The target is a PRC-barrel domain-containing protein from Clostridia.

Target sequence: MRLCELREMEVINGCTCKRLGCVEDLEIDLCRGCMDAIIVPVPGKICGLWGAEKEYVIPVECIKKVGPDIILVEISEERCLK

Starting binder sequence: PSELARFSLSELKLFYRFAEFYKKHGSFALVRAEMEKYVSRRMADTMMKLLKFIVAAGGKSINDILEEIFNQ

Predicted complex (target, then binder):
């Protein structure tokens, strides 16, 4: 899997069947050299000028299946929204 | 202990190019100078930490991470 392919994949929460969006950032543990979380921004275009941009911070252990175009996660959206 | 750093996918693409630059030249100093042409000093510090880890670990860390996730 290449990084460019990752950008095009859609993240779906199996717990809610909700499309969360696409991966934009990764959190990497520099001491272990491993990915800790994927970051999926919340589409916050309603006003655009509001202060806080929110995002889902999804721990890698919550990733359940990866298809050709989809990353399936199982999360509490409330607990992962940061 | 853990030290988390956030990378955009664009920053990781640049990092891959810097890792290839290191493989070609074998010098952290040259890679650092190259990084500073494209990223902030803070980001270059972070990328150098990751590069040094990957070199110490035998050069497989980022790709192994991606493959491990997408082979689940």
């Amino acid at each position: 899997m290449r990084l460019c392919e990752l950008r095009e994949m859609e993240v779906i929460n199996g717990c809610t069947c909700k499309r969360l969006g696409c991966v934009e950032d990764l959190e990497i543990d520099l001491c272990r050299g491993c990915m800790d979380a994927i970051i999926v921004p919340v589409p916050g275009k309603i006003c655009g000028l509001w202060g806080a941009e929110k995002e889902y911070v999804i721990p890698v252990e919550c990733i359940k299946k990866v298809g050709p175009d989809i990353i399936l996660v199982e999360i509490s959206e409330e607990r992962c929204l940061k | 202990p853990s030290e988390l750093a956030r990378f955009s996918l664009s920053e990781l693409k640049l990092f891959y190019r810097f890792a290839e630059f290191y493989k070609k030249h074998g010098s952290f100093a040259l890679v650092r100078a190259e990084m500073e042409k494209y990223v902030s000093r803070r980001m270059a510090d972070t990328m150098m930490k990751l590069l040094k880890f990957i070199v110490a670990a035998g050069g497989k860390s980022i790709n192994d991470i991606l493959e491990e996730i997408f082979n689940q």

All structures and binding outcomes described here are computational predictions, not measurements.

## Trial 1: F53A, I65Q, F70A

In the starting binder, F53 lies against target C31, R32 and G33, I65 against target G33 and C34, and F70 against target M1, L6, V66 and I71. Replacing all three is expected to hurt greatly, so the start remains the current lead. No reliable complex emerges, perhaps because too much nonpolar surface disappears at once.

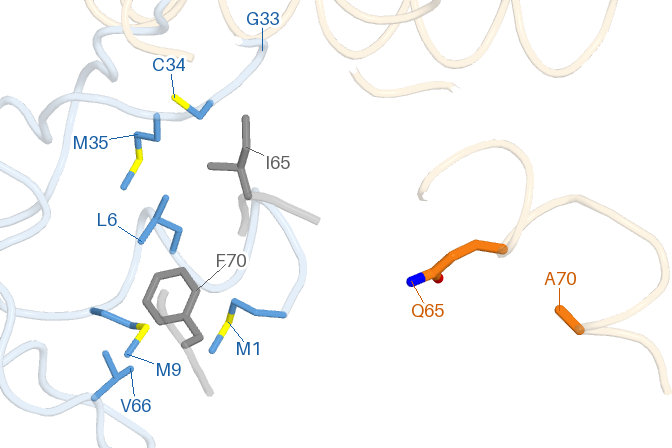
F70A and I65Q overlaid on the starting pose near target M1, L6, C34 and V66, with old side chains gray, new ones orange and target residues blue. Here and below, any dashes link polar atoms that lie close in one sampled model; a bond that most other predictions lack is treated as absent in the text.

## Trial 2: T46M, K49F

Both changes fall in binder helix 3, where T46 grazes target L30 and K49 rests on it. The variant is a far poorer predicted binder. Its placement is uncertain, so contacts cannot show which change is responsible.

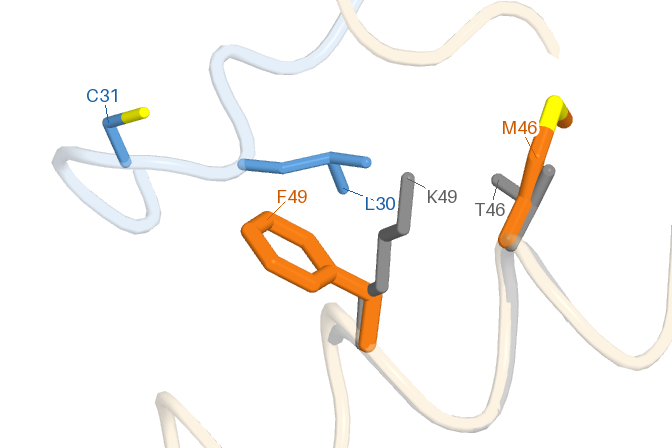
K49F and T46M overlaid on the starting pose beside target L30 and C31.

## Trial 3: K13E, T46M

Binder K13, in helix 1, touches target C4 and sits near the like-charged target R7, while binder T46 skims target L30. The modelled interface improves, and both changes carry forward. E13 forms a salt bridge with target R7 and contacts target L3, whereas M46 stays marginal. Turning repulsion into attraction is the likely reason, although K13E is not tested alone.

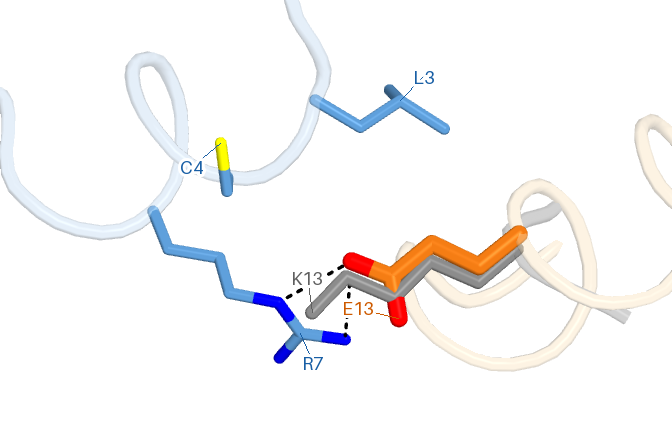
K13E with target L3, C4 and R7.

## Trial 4: S8N, I65T

S8, on the binder's strand, lightly contacts target E24 and D25, and I65, in helix 4, leans on target C34. Together the changes are expected to hurt severely. With no dependable pose, the cause remains open, though the shorter threonine may fail to reach the target.

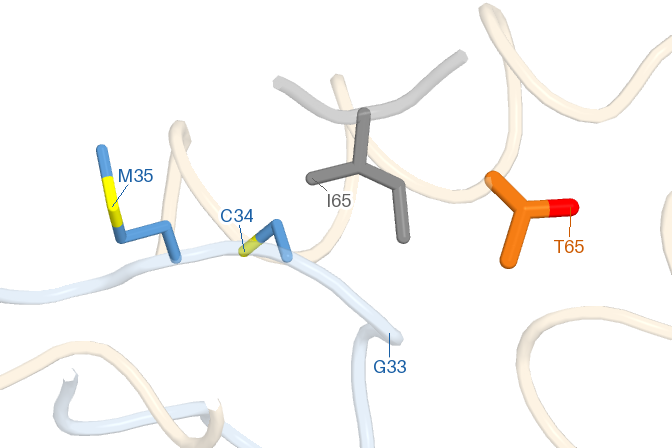
I65T superimposed on the earlier pose near target G33, C34 and M35.

## Trial 5: A19Y, F53A

Binder A19, in helix 1, has no consistent target contact, while F53, in helix 3, covers target C31, R32 and G33. This pair gives a better predicted binder, which becomes the current lead. Y19 still lacks a steady partner, and A53 only brushes the target. Binder L50 shifts from target L30 to G33, binder L66 gains target M35, and binder L12 loses target L3. Removing the ring may let the helices settle differently, but Y19 could also contribute.

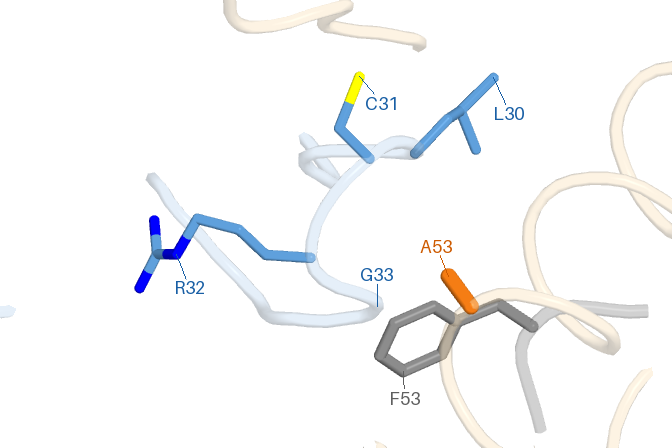
F53A with target L30, C31, R32 and G33.

## Trial 6: R6K, S8K, L50W

On the binder's strand, R6 forms salt bridges with target E27 and E55 and touches target I39, while S8 grazes target E24 and D25. Binder L50 sits against target I28 and G33. The modelled interface deteriorates sharply, leaving no trustworthy pose. Lysine may not reproduce arginine's pairing, or tryptophan may be too bulky, but the effects cannot be separated.

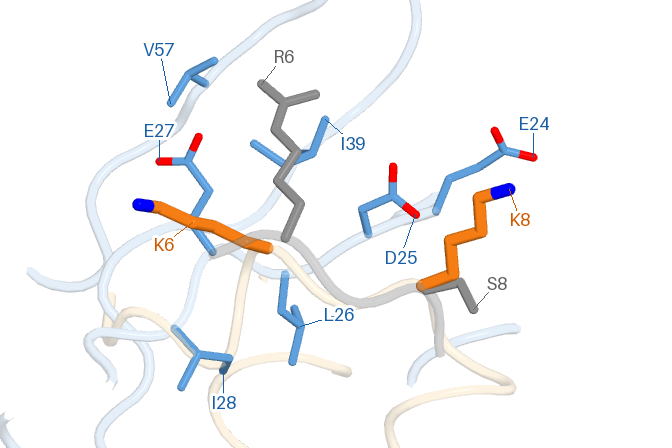
R6K and S8K overlaid on the earlier pose near target E24, D25, E27 and I39.

## Trial 7: I65Q

Binder I65 contacts target C34 from helix 4. Glutamine here is expected to help and is retained. Q65 lies against target M35 and hydrogen-bonds to its backbone, while binder I62, L66 and I69 gain target C34, M1 and I63, respectively. The long amide side chain probably satisfies a backbone polar group that isoleucine cannot.

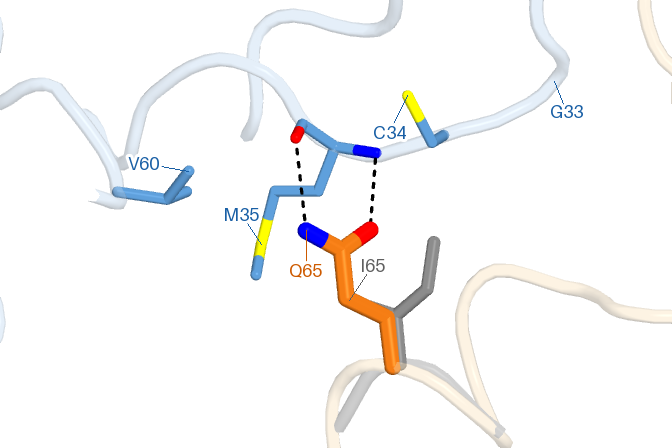
I65Q with target G33, C34, M35 and V60.

## Trial 8: F7D, I69V

Binder F7 pairs its backbone with target L26 and lays its ring on target I28 and L30; binder I69 meets target I63 and V66. The result is a much poorer predicted binder with no reliable placement. A charge facing nonpolar side chains is a plausible cause, and shortening I69 may add to the cost.

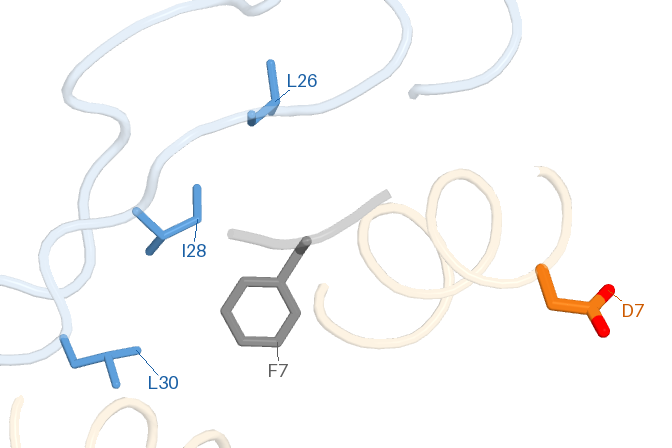
F7D superimposed on the earlier pose beside target L26, I28 and L30.

## Trial 9: S10F

S10, in binder helix 1, hydrogen-bonds to target R7. Predicted binding is about the same with phenylalanine, and the current lead keeps serine. F10 hardly reaches R7, binder R6 gains a salt bridge to target D25, and binder L66 loses target M1. The serine hydrogen bond appears dispensable.

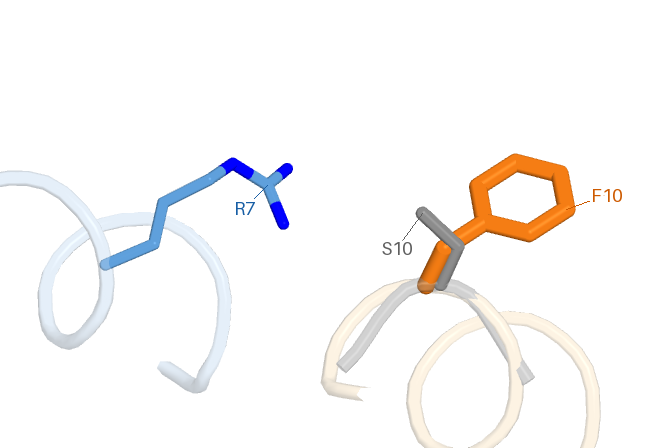
S10F with target R7.

## Trial 10: E3V, L50A

Binder loop residue E3 touches target L30 and bonds to its backbone, while binder L50 rests on target I28 and G33. The modelled interface deteriorates greatly. V3 preserves the L30 interactions and adds target C31, but A50 merely skims L30, and binder F7 loses its contact there. A gap left by the leucine is the likelier explanation, though neither change is isolated.

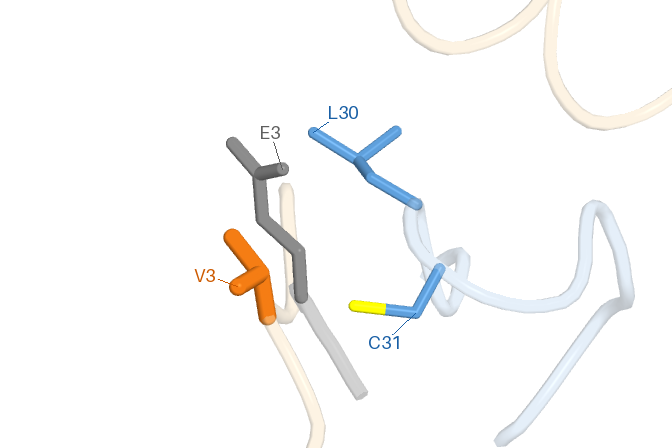
E3V with target L30 and C31.

## Trial 11: E3Y, M46T, F70A

Binder E3 contacts target L30, which binder M46 only grazes, and binder F70 lies among target M1, L6, M9 and V66. The combination is expected to help, and all three changes enter the current lead. Y3 keeps the backbone bond to target L30 and spreads over target D29 and C31. T46 now rests on target L30, and A70 retains target V66. The tyrosine's broader surface may supply the gain, but the credit cannot be divided.

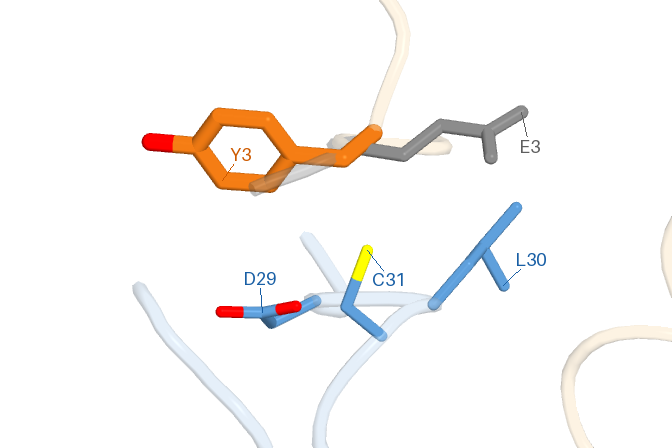
E3Y with target D29, L30 and C31.

## Trial 12: Y3R, T46M, Q72Y

Binder Y3 covers target D29 and C31, T46 meets target L30, and the terminal Q72 brushes target I63 and K64. This variant is a poorer predicted binder. R3 keeps the backbone bond and target C31 but loses target D29, while M46 and Y72 make only glancing contact. Reduced packing around target D29 and L30 may explain the decline.

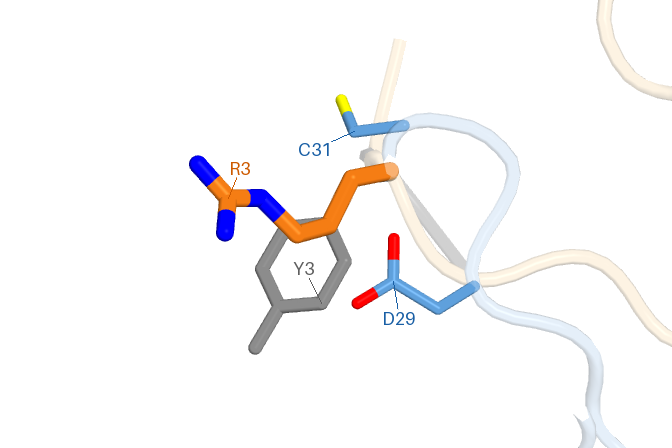
Y3R with target D29 and C31.

## Trial 13: R6S, L66Y

Binder R6 now pairs with target D25 and E55 and touches target I39, while L66, in helix 4, nestles among target M1, L6 and M35. These changes are expected to hurt badly, and no convincing complex is modelled. Serine cannot form the salt bridges, and tyrosine may crowd a nonpolar site, so either could be responsible.

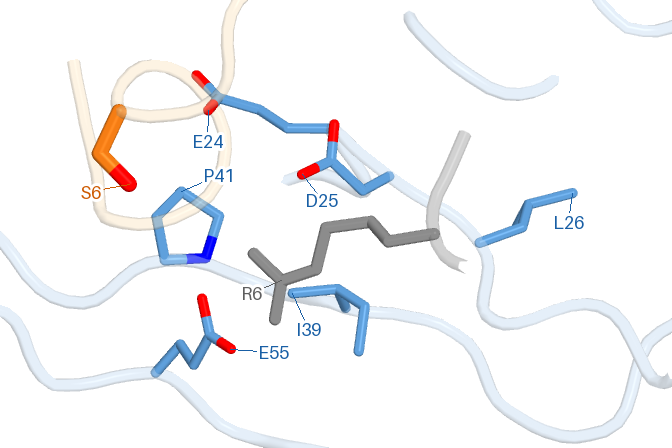
R6S overlaid on the earlier pose near target D25, I39 and E55.

## Trial 14: Y16E

Y16, in binder helix 1, leans on target L3. With glutamate the modelled interface improves, and the change is kept. E16 scarcely contacts L3, but binder F7 regains target L30, binder L9 packs against target E24, and binder R6 switches a salt bridge from target D25 to E27. Binder T46 and I62 lose target L30 and C34, respectively. These scattered shifts do not clearly explain the gain.

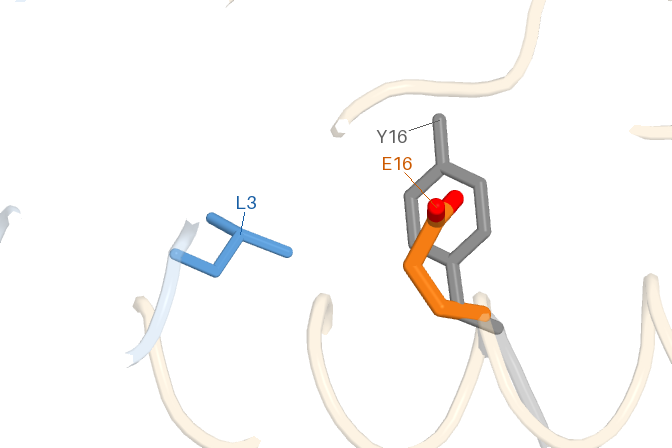
Y16E with target L3.

## Trial 15: Q72E

The binder's terminal Q72 hydrogen-bonds to the backbone of target I63. The change is expected to make little difference, so glutamine stays. E72 has no persistent target contact, suggesting that this bond contributes little.

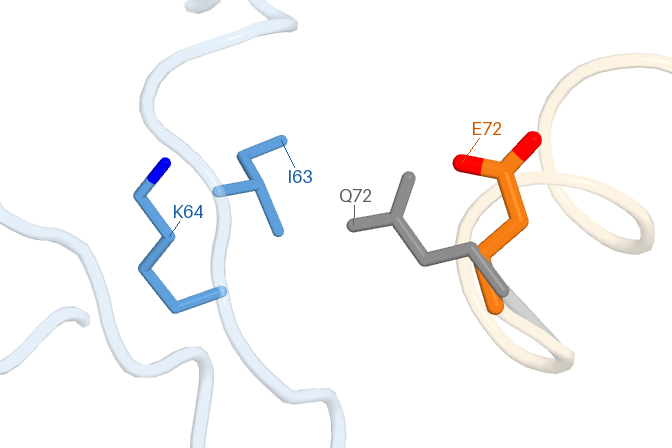
Q72E with target I63 and K64.

## Trial 16: A53Y, N63Y, I69Q

Binder A53 skims target L30 through G33. In helix 4, N63 touches target R2 and L3 and bonds to the L3 backbone, while I69 sits against target M35, V60 and I63. A far poorer predicted binder results. Y53 reaches target C31, Y63 bonds to the backbone of target M1 instead, and Q69 retains only target V60. Binder I54, I62 and L66 also lose contacts. The rings may displace their neighbors, and glutamine may suit the nonpolar patch poorly.

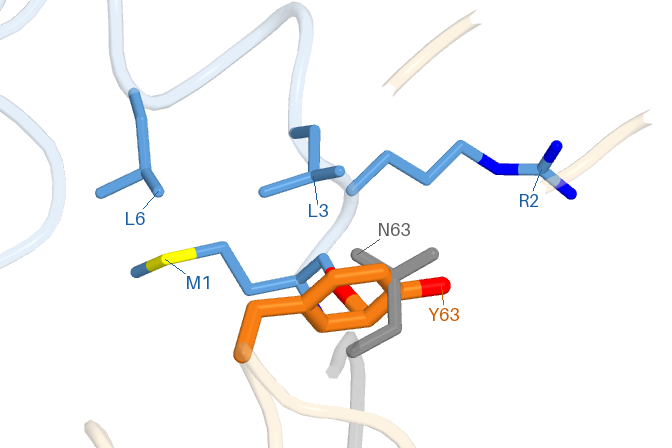
N63Y with target M1, R2, L3 and L6.

## Trial 17: L9K

Binder L9, in helix 1, contacts target L6, R7, V23, E24 and L26, and its backbone bonds to that of E24. The modelled interface fares about equally with lysine, and leucine is retained. K9 loses target R7 and L26 but keeps the rest and hydrogen-bonds to the backbone of target V23. Its hydrocarbon stem probably replaces part of the leucine's packing.

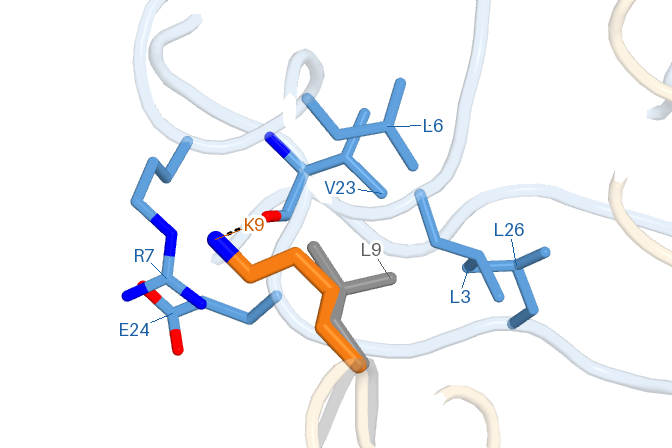
L9K with target L6, R7, V23, E24 and L26.

## Final design and target preferences

The best design is that of trial 14, a far better predicted binder than the start. It carries E3Y, K13E, Y16E, A19Y, F53A, I65Q and F70A. The last three are the very changes that fare badly in trial 1, so their effect appears to depend on the surrounding sequence.

Final binder sequence: PSYLARFSLSELELFERFYEFYKKHGSFALVRAEMEKYVSRRMADTMMKLLKAIVAAGGKSINDQLEEIANQ

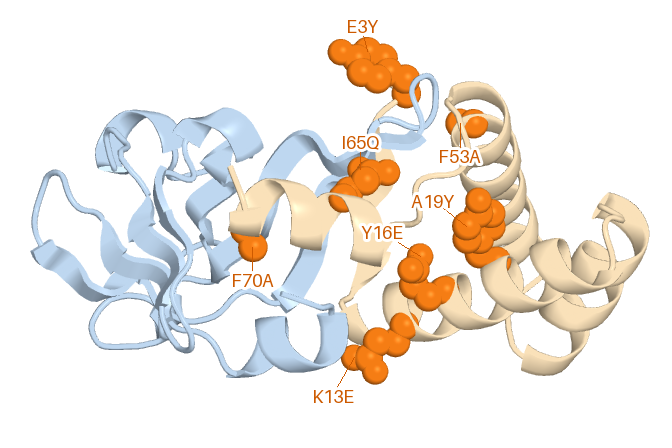
The final complex, with the target pale blue, the binder pale orange and side chains that differ from the start as orange spheres.

The predictions favor a binder whose backbone at positions 3, 5, 7 and 9 pairs with target L30, I28, L26 and E24. Around this pairing, they favor arginine at binder position 6 facing target E27 and E55, phenylalanine at 7 and leucine at 50 over target I28 and L30, and aliphatic residues at 66 and 69 around target M35.

Glutamine at binder position 65, which reaches the target backbone, and glutamate at 16 are each expected to help as single changes. Glutamate at 13 opposite target R7, tyrosine at 3, and alanine at 53 and 70 are supported only in combinations. Positions 9, 10 and 72 tolerate the substitutions tried.

Judging from combined changes, the predictions disfavor replacing binder R6, placing a charge at 7, greatly shrinking or enlarging L50, shortening I69 or making it polar, and adding aromatic bulk at 49, 63 or 66.